# Shaping an antibody against a Pediococcus HAD family hydrolase

A histidine, set in a loop beside a proline, a lysine and another histidine, is the landmark of this site on a HAD family hydrolase from Pediococcus. The binder is an antibody Fv, examined through a ranked series of variants, each built on the running best and compared with it. Every structure and binding outcome here is predicted, and none is measured.

Target sequence: MTKYKVALFDLDNTLLKTEDASVAALTYALNQDGVEVTPQAIVELMGLPGIDMARELGSSNPAKTIDIFNERINQEVDLIKEYDGIDEMFAGLRELGIEYGIVTSKLRRVFDDEMRSFPKIRAIEKVVLSDDTKKHKPHADPIEFGMQKYFPKLNRADVIYVGDSLFDMQSAHAAGVDFANAGWGAIPANDFSEAEYILKTPTDLLEIVK

Starting design: VH: QVQLQESGPGLVKPSETLSLTCTVSGFSIIYFDLHWVRQAPGKGLEWLGVIDFAGKTHYNTPFTSRLTISVDTSKNQFSLKLSSVTAADTAVYYCAREFFQAFYHWGQGTLVTVSS VL: EIVLTQSPDFQSVTPKEKVTITCRASQSVRNSLHWYQQKPDQSPKLLIKHAKYLLSGIPSRFSGSGSGTDFTLTINSLEAEDAATYYCQQNRDKPRTFGQGTKLEIK

Predicted starting complex, target first:
């Protein structure tokens, strides 16, 4: 009946607009290391893992910078917002009988802290976090773990992964899963032409999964 | 902080194998696509091949029978082997990291001369 | 294989002049076209990614335009330090390919 039975989602810049909060928190964290950056320099690197962003921006101790960032981001929560159309997308998926879950690079502690402000997303039970796998995006491991744990009887063809970054697309394809680019959160310069779908709004997903 | 550095013999005899290593620091090679590019003296840039984050390789067509790219994750290194070399393989050899679908980071390059 | 053809191969220019370098692809590369600068005895340096996005730290006198098959690198008001060879490079298909290069010299 539907083309897909499960939609898996990245969290940052896919379900939640986190760019402004991330820029503010990373600017603060880099300043603690004596590194000054512009917001533009941070935005140019969006899509990388945070530790790689800190390293590329000149942190002398990227692991420490990201620890400070993760603690600081909670003070920037007022800058984090749901994208328009996300609630309608989830309602439409439920009406179609399509299950959904989250596959994110966040650690458990960070996810639990941030989702206190987002009860509808917090209510999603099927979640894969950075702690759950040894290898992270762009490797297949996070998506394969989620499929094995939550959807062990489904084929890879039954699953679509929705994300905003090149690492999301690479991870989906490494897992043999179709990818839909969340164009509302994606950096416009990046080439997503290898994605099976490029979405303009969250509710566009409902047209492709039917 | 990201650095790539080529190393290997600067002189290789015809018909032998050219072997180079790229040592990297500031990132883990298992998360990125890694490339080799060369430049013959006075000539342009020529793409040789890639090893992707999953360890899969793709070689430029003229080199498919002679080129091997491999990784050593324990040493954070990747390598180039080009067999049956001739004087036409004399070039500066670069390793590069693909980042946001472009070659942001390059090694300094190493000249390899193929001569009797 | 996607062939990239640059024009001109060589240009001798006076400081403060505007320089235009073109790159034509044998088939569409969409926006997956990048520009590099290479000075003598140095590694290539990425200037512009995805046709028009200038990297941080590159002077604003550099700009890029185009999509599909026709691309342009522009240097407004050339400076002496811009004497170099410029390459376009596509990342749309494997094998990755470079243009043959455009050498700029200062008069």
């Amino acid at each position: 009946m539907t083309k897909y039975k499960v939609a898996l989602f990245d969290l940052d810049n896919t379900l939640l607009k986190t760019e402004d909060a991330s820029v503010a928190a990373l600017t603060y964290a880099l300043n603690q290391d004596g590194v000054e950056v512009t917001p533009q320099a941070i935005v140019e690197l969006m899509g990388l893992p945070g530790i790689d962003m800190a390293r590329e921006l000149g942190s002398s101790n990227p692991a420490k910078t990201i620890d400070i960032f993760n603690e600081r981001i909670n003070q920037e929560v007022d800058l984090i917002k749901e994208y328009d159309g996300i609630d309608e997308m989830f309602a439409g998926l439920r009406e179609l009988g399509i299950e959904y879950g989250i596959v994110t690079s966040k650690l458990r502690r960070v996810f639990d802290d941030e989702m206190r402000s987002f009860p509808k997303i917090r209510a999603i039970e099927k979640v894969v976090l950075s702690d759950d796998t040894k290898k992270h995006k762009p490797h297949a491991d996070p998506i394969e773990f989620g499929m094995q744990k939550y959807f062990p009887k489904l084929n890879r063809a039954d699953v679509i992964y929705v994300g905003d970054s090149l690492f999301d697309m690479q991870s989906a394809h490494a897992a043999g899963v179709d990818f839909a680019n969340a164009g509302w959160g994606a950096i416009p310069a990046n080439d997503f032409s290898e994605a099976e779908y490029i979405l303009k709004t969250p509710t566009d997903l409902l047209e492709i999964v039917k | 902080q990201v650095q790539l550095q080529e190393s290997g013999p600067g002189l290789v005899k015809p018909s032998e194998t050219l072997s180079l290593t790229c040592t990297v620091s500031g990132f883990s090679i298992i998360y990125f696509d890694l490339h080799w590019v060369r430049q013959a003296p006075g000539k342009g840039l020529e793409w040789l091949g890639v090893i992707d984050f999953a360890g899969k390789t793709h070689y430029n067509t003229p080199f498919t029978s002679r080129l091997t790219i491999s990784v050593d994750t324990s040493k954070n290194q990747f390598s180039l082997k080009l067999s049956s070399v001739t004087a036409a393989d004399t070039a500066v050899y670069y390793c590069a990291r693909e980042f946001f679908q472009a070659f942001y980071h390059w090694g300094q390059g190493t000249l390899v001369t193929v001569s009797s | 294989e996607i062939v990239l053809t640059q024009s001109p191969d060589f240009q001798s220019v006076t400081p403060k002049e505007k320089v235009t370098i073109t790159c034509r692809a044998s088939q569409s590369v969409r926006n997956s076209l990048h520009w590099y600068q290479q000075k003598p005895d140095q590694s290539p340096k990425l200037l512009i990614k995805h046709a028009k996005y200038l990297l941080s730290g590159i002077p604003s006198r550099f700009s890029g335009s185009g999509s599909g098959t026709d691309f342009t690198l522009t240097i407004n008001s050339l400076e002496a330090e811009d004497a170099a060879t410029y390459y376009c490079q596509q990342n749309r298909d494997k094998p990755r390919t470079f243009g043959q290069g455009t050498k700029l010299e200062i008069k």

Binder residues carry the label VH or VL, and unlabelled residues belong to the target. Numbering runs sequentially along each chain and follows no antibody scheme.

The landmark is His139, which meets CDR-H1 and CDR-H2 in the starting model. CDR-H3 reaches a helical region bearing Glu44, Leu45 and Glu56, while VL lies along the loop containing Ala189 and Asp191.

## 1. VH I30D

What is the effect of VH I30D on binding to the target?

Prediction: Positive. This CDR-H1 position hydrogen bonds to His139 through its backbone, whether it holds isoleucine or aspartate. The difference appears next door, where VH Tyr31 gains a hydrogen bond to the backbone of His136. An acidic side chain may suit this lysine- and histidine-rich loop better than a hydrophobic one, although no salt bridge appears. The variant becomes the running best.

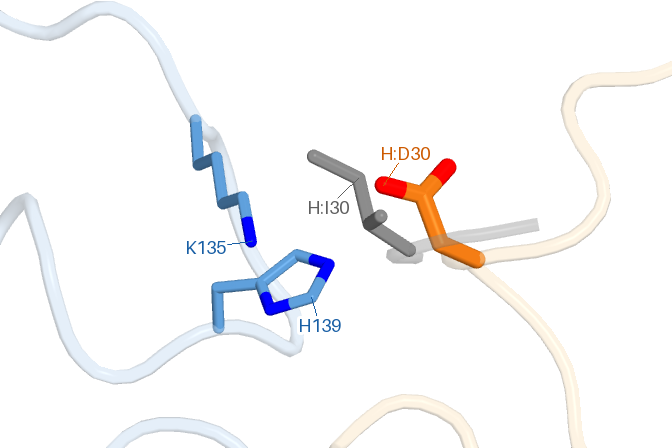
VH I30D, with the old side chain in gray, the new one in orange, and target residues Lys135 and His139 in blue. Throughout, dashed lines are the polar contacts of just the one model drawn; the text follows the consensus of the predictions, so the two can differ.

## 2. VH F99L and VH Y104R

What consequence do VH F99L and VH Y104R together have for target engagement?

Prediction: Probably much stronger engagement. Both sit in CDR-H3. VH Phe99 rests against Leu45, whereas the smaller leucine only grazes Leu45, Leu48 and Glu56. VH position 104 makes no lasting contact as tyrosine or arginine.

The gains lie elsewhere: VH Phe100 now packs against Gly47 and Leu48, and the backbone of VL Leu54 hydrogen bonds to Gln40. The loop may be settling into a better fit, but neither substitution can be credited alone. Both enter the running best.

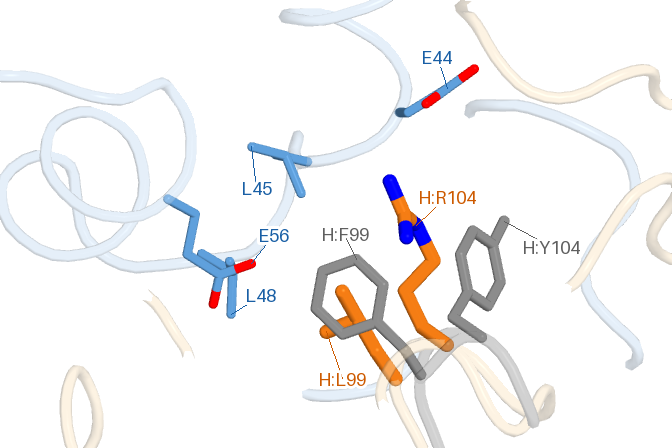
VH F99L and VH Y104R, with target residues Glu44, Leu45, Leu48 and Glu56.

## 3. VH F103L

Consider VH F103L. Does it raise, lower or preserve binding?

Prediction: Preserves it. Neither phenylalanine nor leucine at this CDR-H3 position stays in contact with the target. Leucine keeps the hydrophobic character, which may be enough for any role within the antibody. The running best retains VH Phe103.

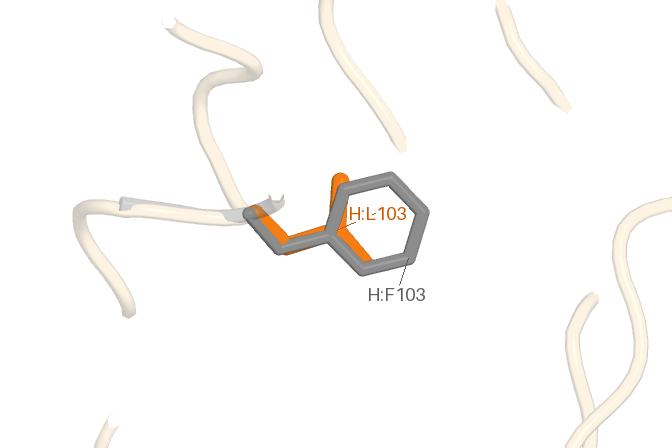
VH F103L, with no target residue close enough to be drawn.

## 4. VH R97N

If VH R97N were adopted, would it be worth keeping for binding purposes?

Prediction: No, binding declines with it. VH Arg97, at the base of CDR-H3, forms a salt bridge with Glu56. Asparagine is shorter and uncharged, and it holds no target contact. Packing also disappears between VH Val2 and Glu56, VH Phe100 and Gly47, and VL Ser56 and Gln40.

Glu56 picks up a salt bridge from VH Arg104 and a hydrogen bond from VH His105, and the backbone of VH Gly26 bonds to Arg55. These apparently do not make up for the original arrangement. VH Arg97 stays.

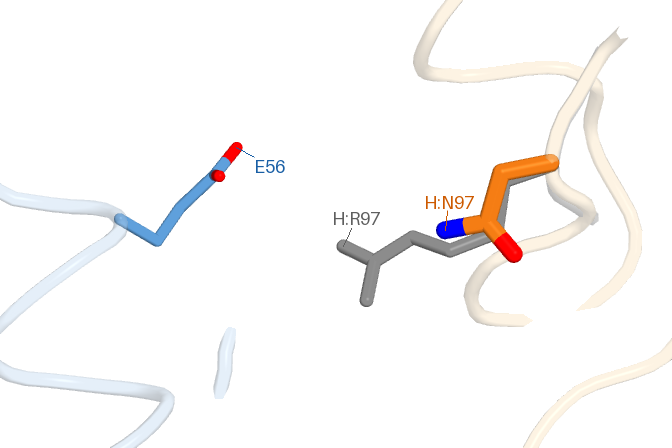
VH R97N, with target residue Glu56.

## 5. VL D93R

Does VL D93R help or hurt?

Prediction: Neither. The substitution reverses a charge in CDR-L3, but neither aspartate nor arginine has a regular partner on the target. That probably explains why so large a chemical change matters so little. The running best is unchanged.

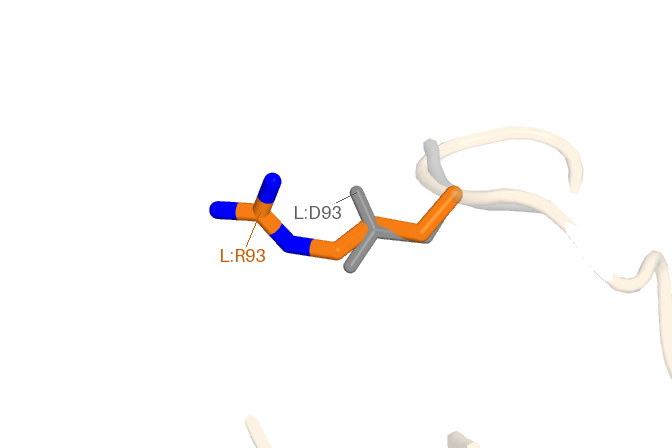
VL D93R, with no target residue near enough to show.

## 6. VH F100N

In what direction, if any, would VH F100N move binding?

Prediction: No direction; it stays about where it is. In CDR-H3, the ring of VH Phe100 lies against Leu45, Met46, Gly47, Leu48 and Leu166. Asparagine exchanges that packing for a hydrogen bond to the backbone of Glu44. Meanwhile VH Leu99 settles against Leu45 and VH Arg104 forms a salt bridge with Glu44, though VL Ser56 loses its contacts with Ala41 and Glu44.

The new interactions seem to offset the lost ones, so a residue with broad contacts is not necessarily irreplaceable. The running best keeps phenylalanine.

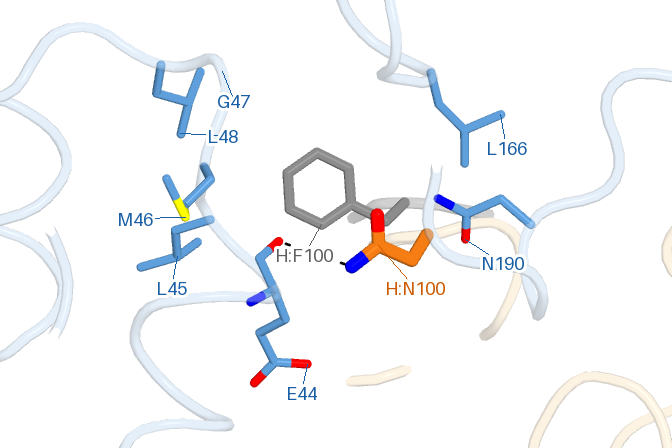
VH F100N, with target residues including Glu44, Leu45, Met46, Gly47, Leu48 and Leu166.

## 7. VL R96W

What effect does VL R96W have on binding?

Prediction: Positive. This CDR-L3 position has no persistent target contact before or after. Elsewhere, VH Phe100 reaches Phe167, and the framework residue VL Lys49 packs against Ala189 and hydrogen bonds to Asn190. VL Ser32 gives up its hydrogen bond to Asp191, and VL His50 its packing against Ala189.

This part of CDR-L3 usually lies where VH and VL meet, so tryptophan may act indirectly, by changing how neighbouring loops are supported. It joins the running best.

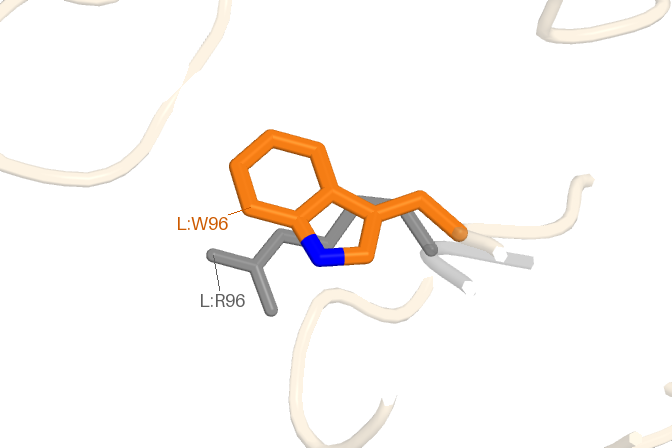
VL R96W, with no target residue within drawing range.

## 8. VH G26H

What does VH G26H mean for target engagement?

Prediction: Probably no change in engagement. Glycine at this CDR-H1 position only brushes Arg55. Histidine supplies a ring that packs against it, but VH Leu99 loses its packing with Leu48. The gain may be small or cancelled by the loss, and the substitution is not carried forward.

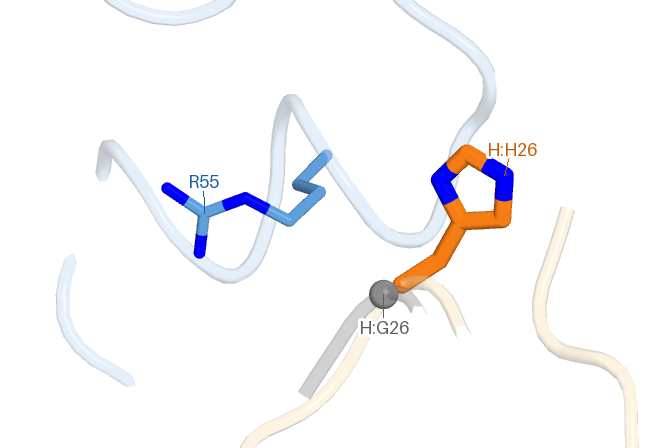
VH G26H, with target residue Arg55.

## 9. VH Y31S and VH F100H

Consider VH Y31S together with VH F100H. Do they raise, lower or preserve binding?

Prediction: They lower it sharply. In CDR-H1, VH Tyr31 lies along His136, Lys137, Pro138 and His139 and hydrogen bonds to the backbone of His136. Serine retains only the packing against Pro138. In CDR-H3, VH Phe100 covers Glu44, Leu45, Gly47, Leu48, Leu166 and Phe167, of which the more polar histidine keeps only Leu166. VL Tyr53 also loses its hydrogen bond to the backbone of Pro188.

Thinning both patches at once plausibly explains the drop, though this variant cannot separate their shares. Neither substitution is kept.

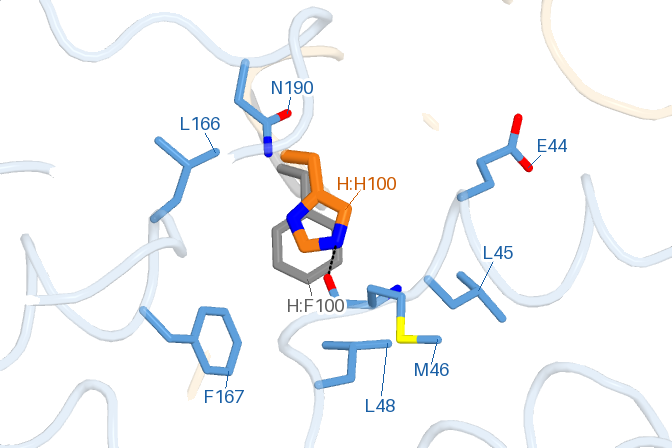
VH F100H, with target residues including Glu44, Leu45, Leu48, Leu166 and Phe167.

## 10. VH Y31Q

Would VH Y31Q be worth keeping for binding purposes?

Prediction: No, binding declines with it. Glutamine still touches Pro138 and makes a hydrogen bond, now to the backbone of Lys137 in place of His136. It lacks tyrosine's wider packing along the loop, and a new hydrogen bond from VL Ser56 to Thr38 does not rescue it. With only this residue changed, the result suggests that the broad, flat ring supplies something a flexible polar chain cannot. VH Tyr31 stays.

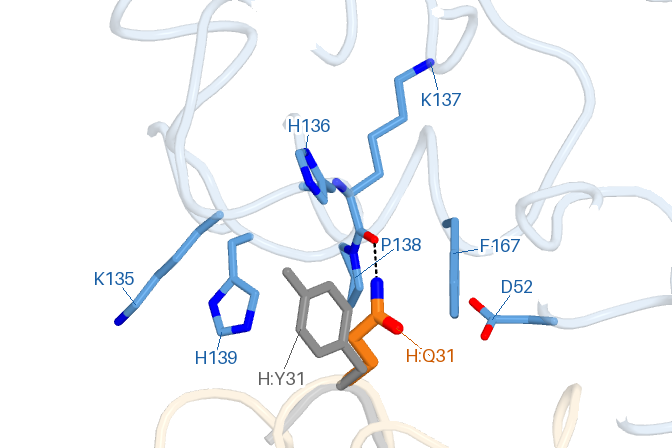
VH Y31Q, with target residues including His136, Lys137, Pro138 and His139.

## 11. VH G26K

Does VH G26K help or hurt?

Prediction: Neither. Like histidine before it, lysine turns glycine's glancing approach to Arg55 into packing, while VH Leu99 again loses its hold on Leu48. Quite different side chains give the same result, which suggests there is little net benefit in reaching Arg55 from here. The running best keeps glycine.

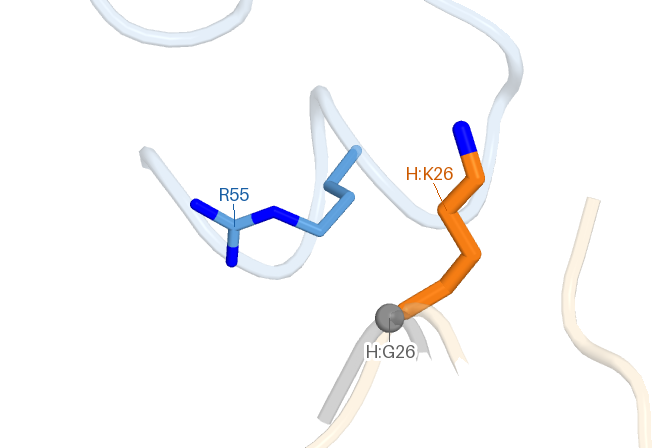
VH G26K, with target residue Arg55.

## 12. VL L55H

Which way, if any, would VL L55H move binding?

Prediction: Neither way; it stays roughly put. In CDR-L2, VL Leu55 only skims Gln40 and Glu44. Histidine hydrogen bonds to Glu44, and VL Ser56 gains a bond to the same residue, but VL Tyr53 loses its bond to the backbone of Pro188. New hydrogen bonds must compete with water, which may further limit their value. The substitution is left out.

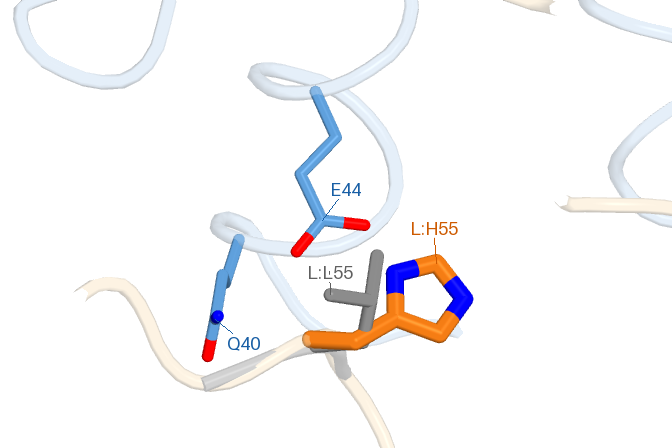
VL L55H, with target residues Gln40 and Glu44.

## 13. VH Y31G

What is the effect of VH Y31G on binding, in brief?

Prediction: Strongly negative. Removing the side chain abolishes the packing along the histidine loop and the hydrogen bond to His136, leaving only faint contact with Pro138, His139 and Phe167. VH Asp30 swaps its backbone hydrogen bond to His139 for one from its side chain, VH Phe100 loses Phe167, and VL Tyr53 trades its bond to Pro188 for contacts with Glu44.

Glycine fares worse than glutamine, plausibly because it fills none of the vacated space and may loosen CDR-H1. The running best stands.

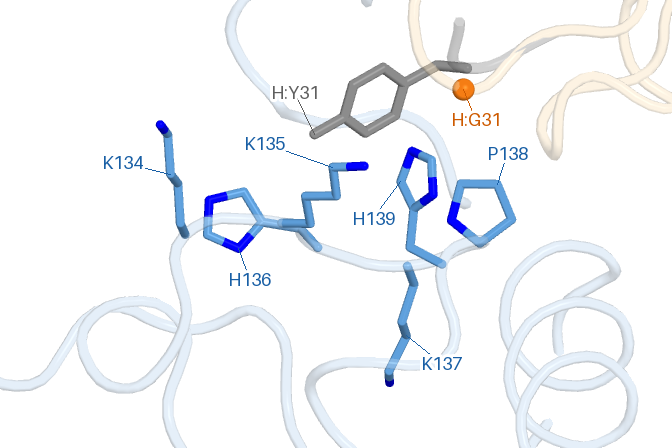
VH Y31G, with the target loop from Lys134 to His139.

## 14. VH Y31T and VL K49F

What consequence do VH Y31T and VL K49F together have for target engagement?

Prediction: Probably much weaker engagement. Where tyrosine spans the histidine loop, threonine scarcely reaches Pro138. In the VL framework, phenylalanine preserves lysine's packing against Ala189 but has no polar group to bond with Asn190. VH Asp30 gains packing against His139, while VH Val2 loses Glu56, VH Phe32 loses Leu48, and VL Tyr53 loses its bond to Pro188.

The other variants at VH position 31 make the missing tyrosine a likely cause, but the cost of VL K49F alone is unknown. Neither substitution is kept.

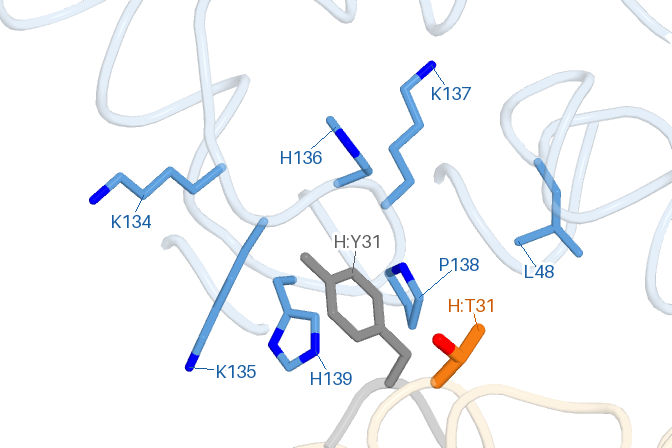
VH Y31T, with target residue Leu48 and the loop from Lys134 to His139.

## The overall best design

The best design is variant 7, which carries VH I30D, VH F99L, VH Y104R and VL R96W. It is predicted to bind far better than the start, and its interface is modelled with confidence.

Final design: VH: QVQLQESGPGLVKPSETLSLTCTVSGFSIDYFDLHWVRQAPGKGLEWLGVIDFAGKTHYNTPFTSRLTISVDTSKNQFSLKLSSVTAADTAVYYCARELFQAFRHWGQGTLVTVSS VL: EIVLTQSPDFQSVTPKEKVTITCRASQSVRNSLHWYQQKPDQSPKLLIKHAKYLLSGIPSRFSGSGSGTDFTLTINSLEAEDAATYYCQQNRDKPWTFGQGTKLEIK

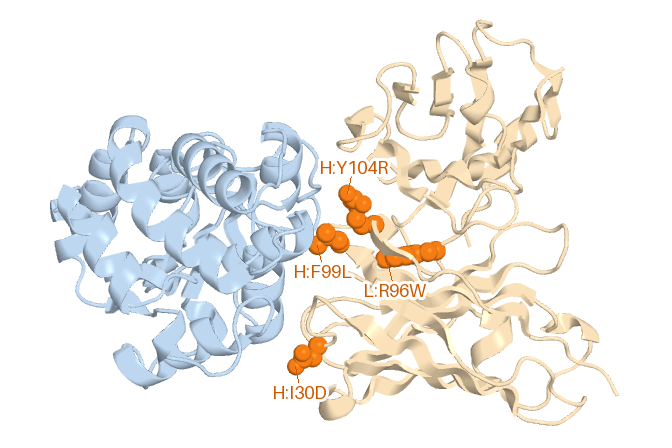
The whole final complex, with the target in pale blue, the binder in pale orange, and side chains that differ from the start as orange spheres.

## What does this target want from a binder?

The predictions most clearly favor tyrosine at VH position 31, spread along His136 to His139, and a long, positive arginine at VH position 97, paired with Glu56. They also prefer aspartate to isoleucine at VH position 30, tryptophan to arginine at VL position 96, and VH Leu99 with VH Arg104 as a pair. These improvements come with new contacts made by other residues, so a substitution is best judged across the whole interface.

Hydrophobic side chains cover the patch around Leu48 and Phe167 through VH Phe32, VH Leu99 and VH Phe100, although asparagine is tolerated at the last of these in an earlier running best. VH Phe53 rests against Pro138, His139, Gln170 and Ala174. The loop from Pro188 to Asp191 takes hydrogen bonds from VH Gln101, VL Lys49, VL His50 and VL Tyr53, though none of those positions is varied alone.

The predictions give no reason to enlarge VH Gly26, trim VH Phe103, reverse the charge of VL Asp93 or put histidine at VL position 55. They argue against replacing VH Tyr31 with a small or flexible polar residue, and against giving up the salt bridge from VH Arg97.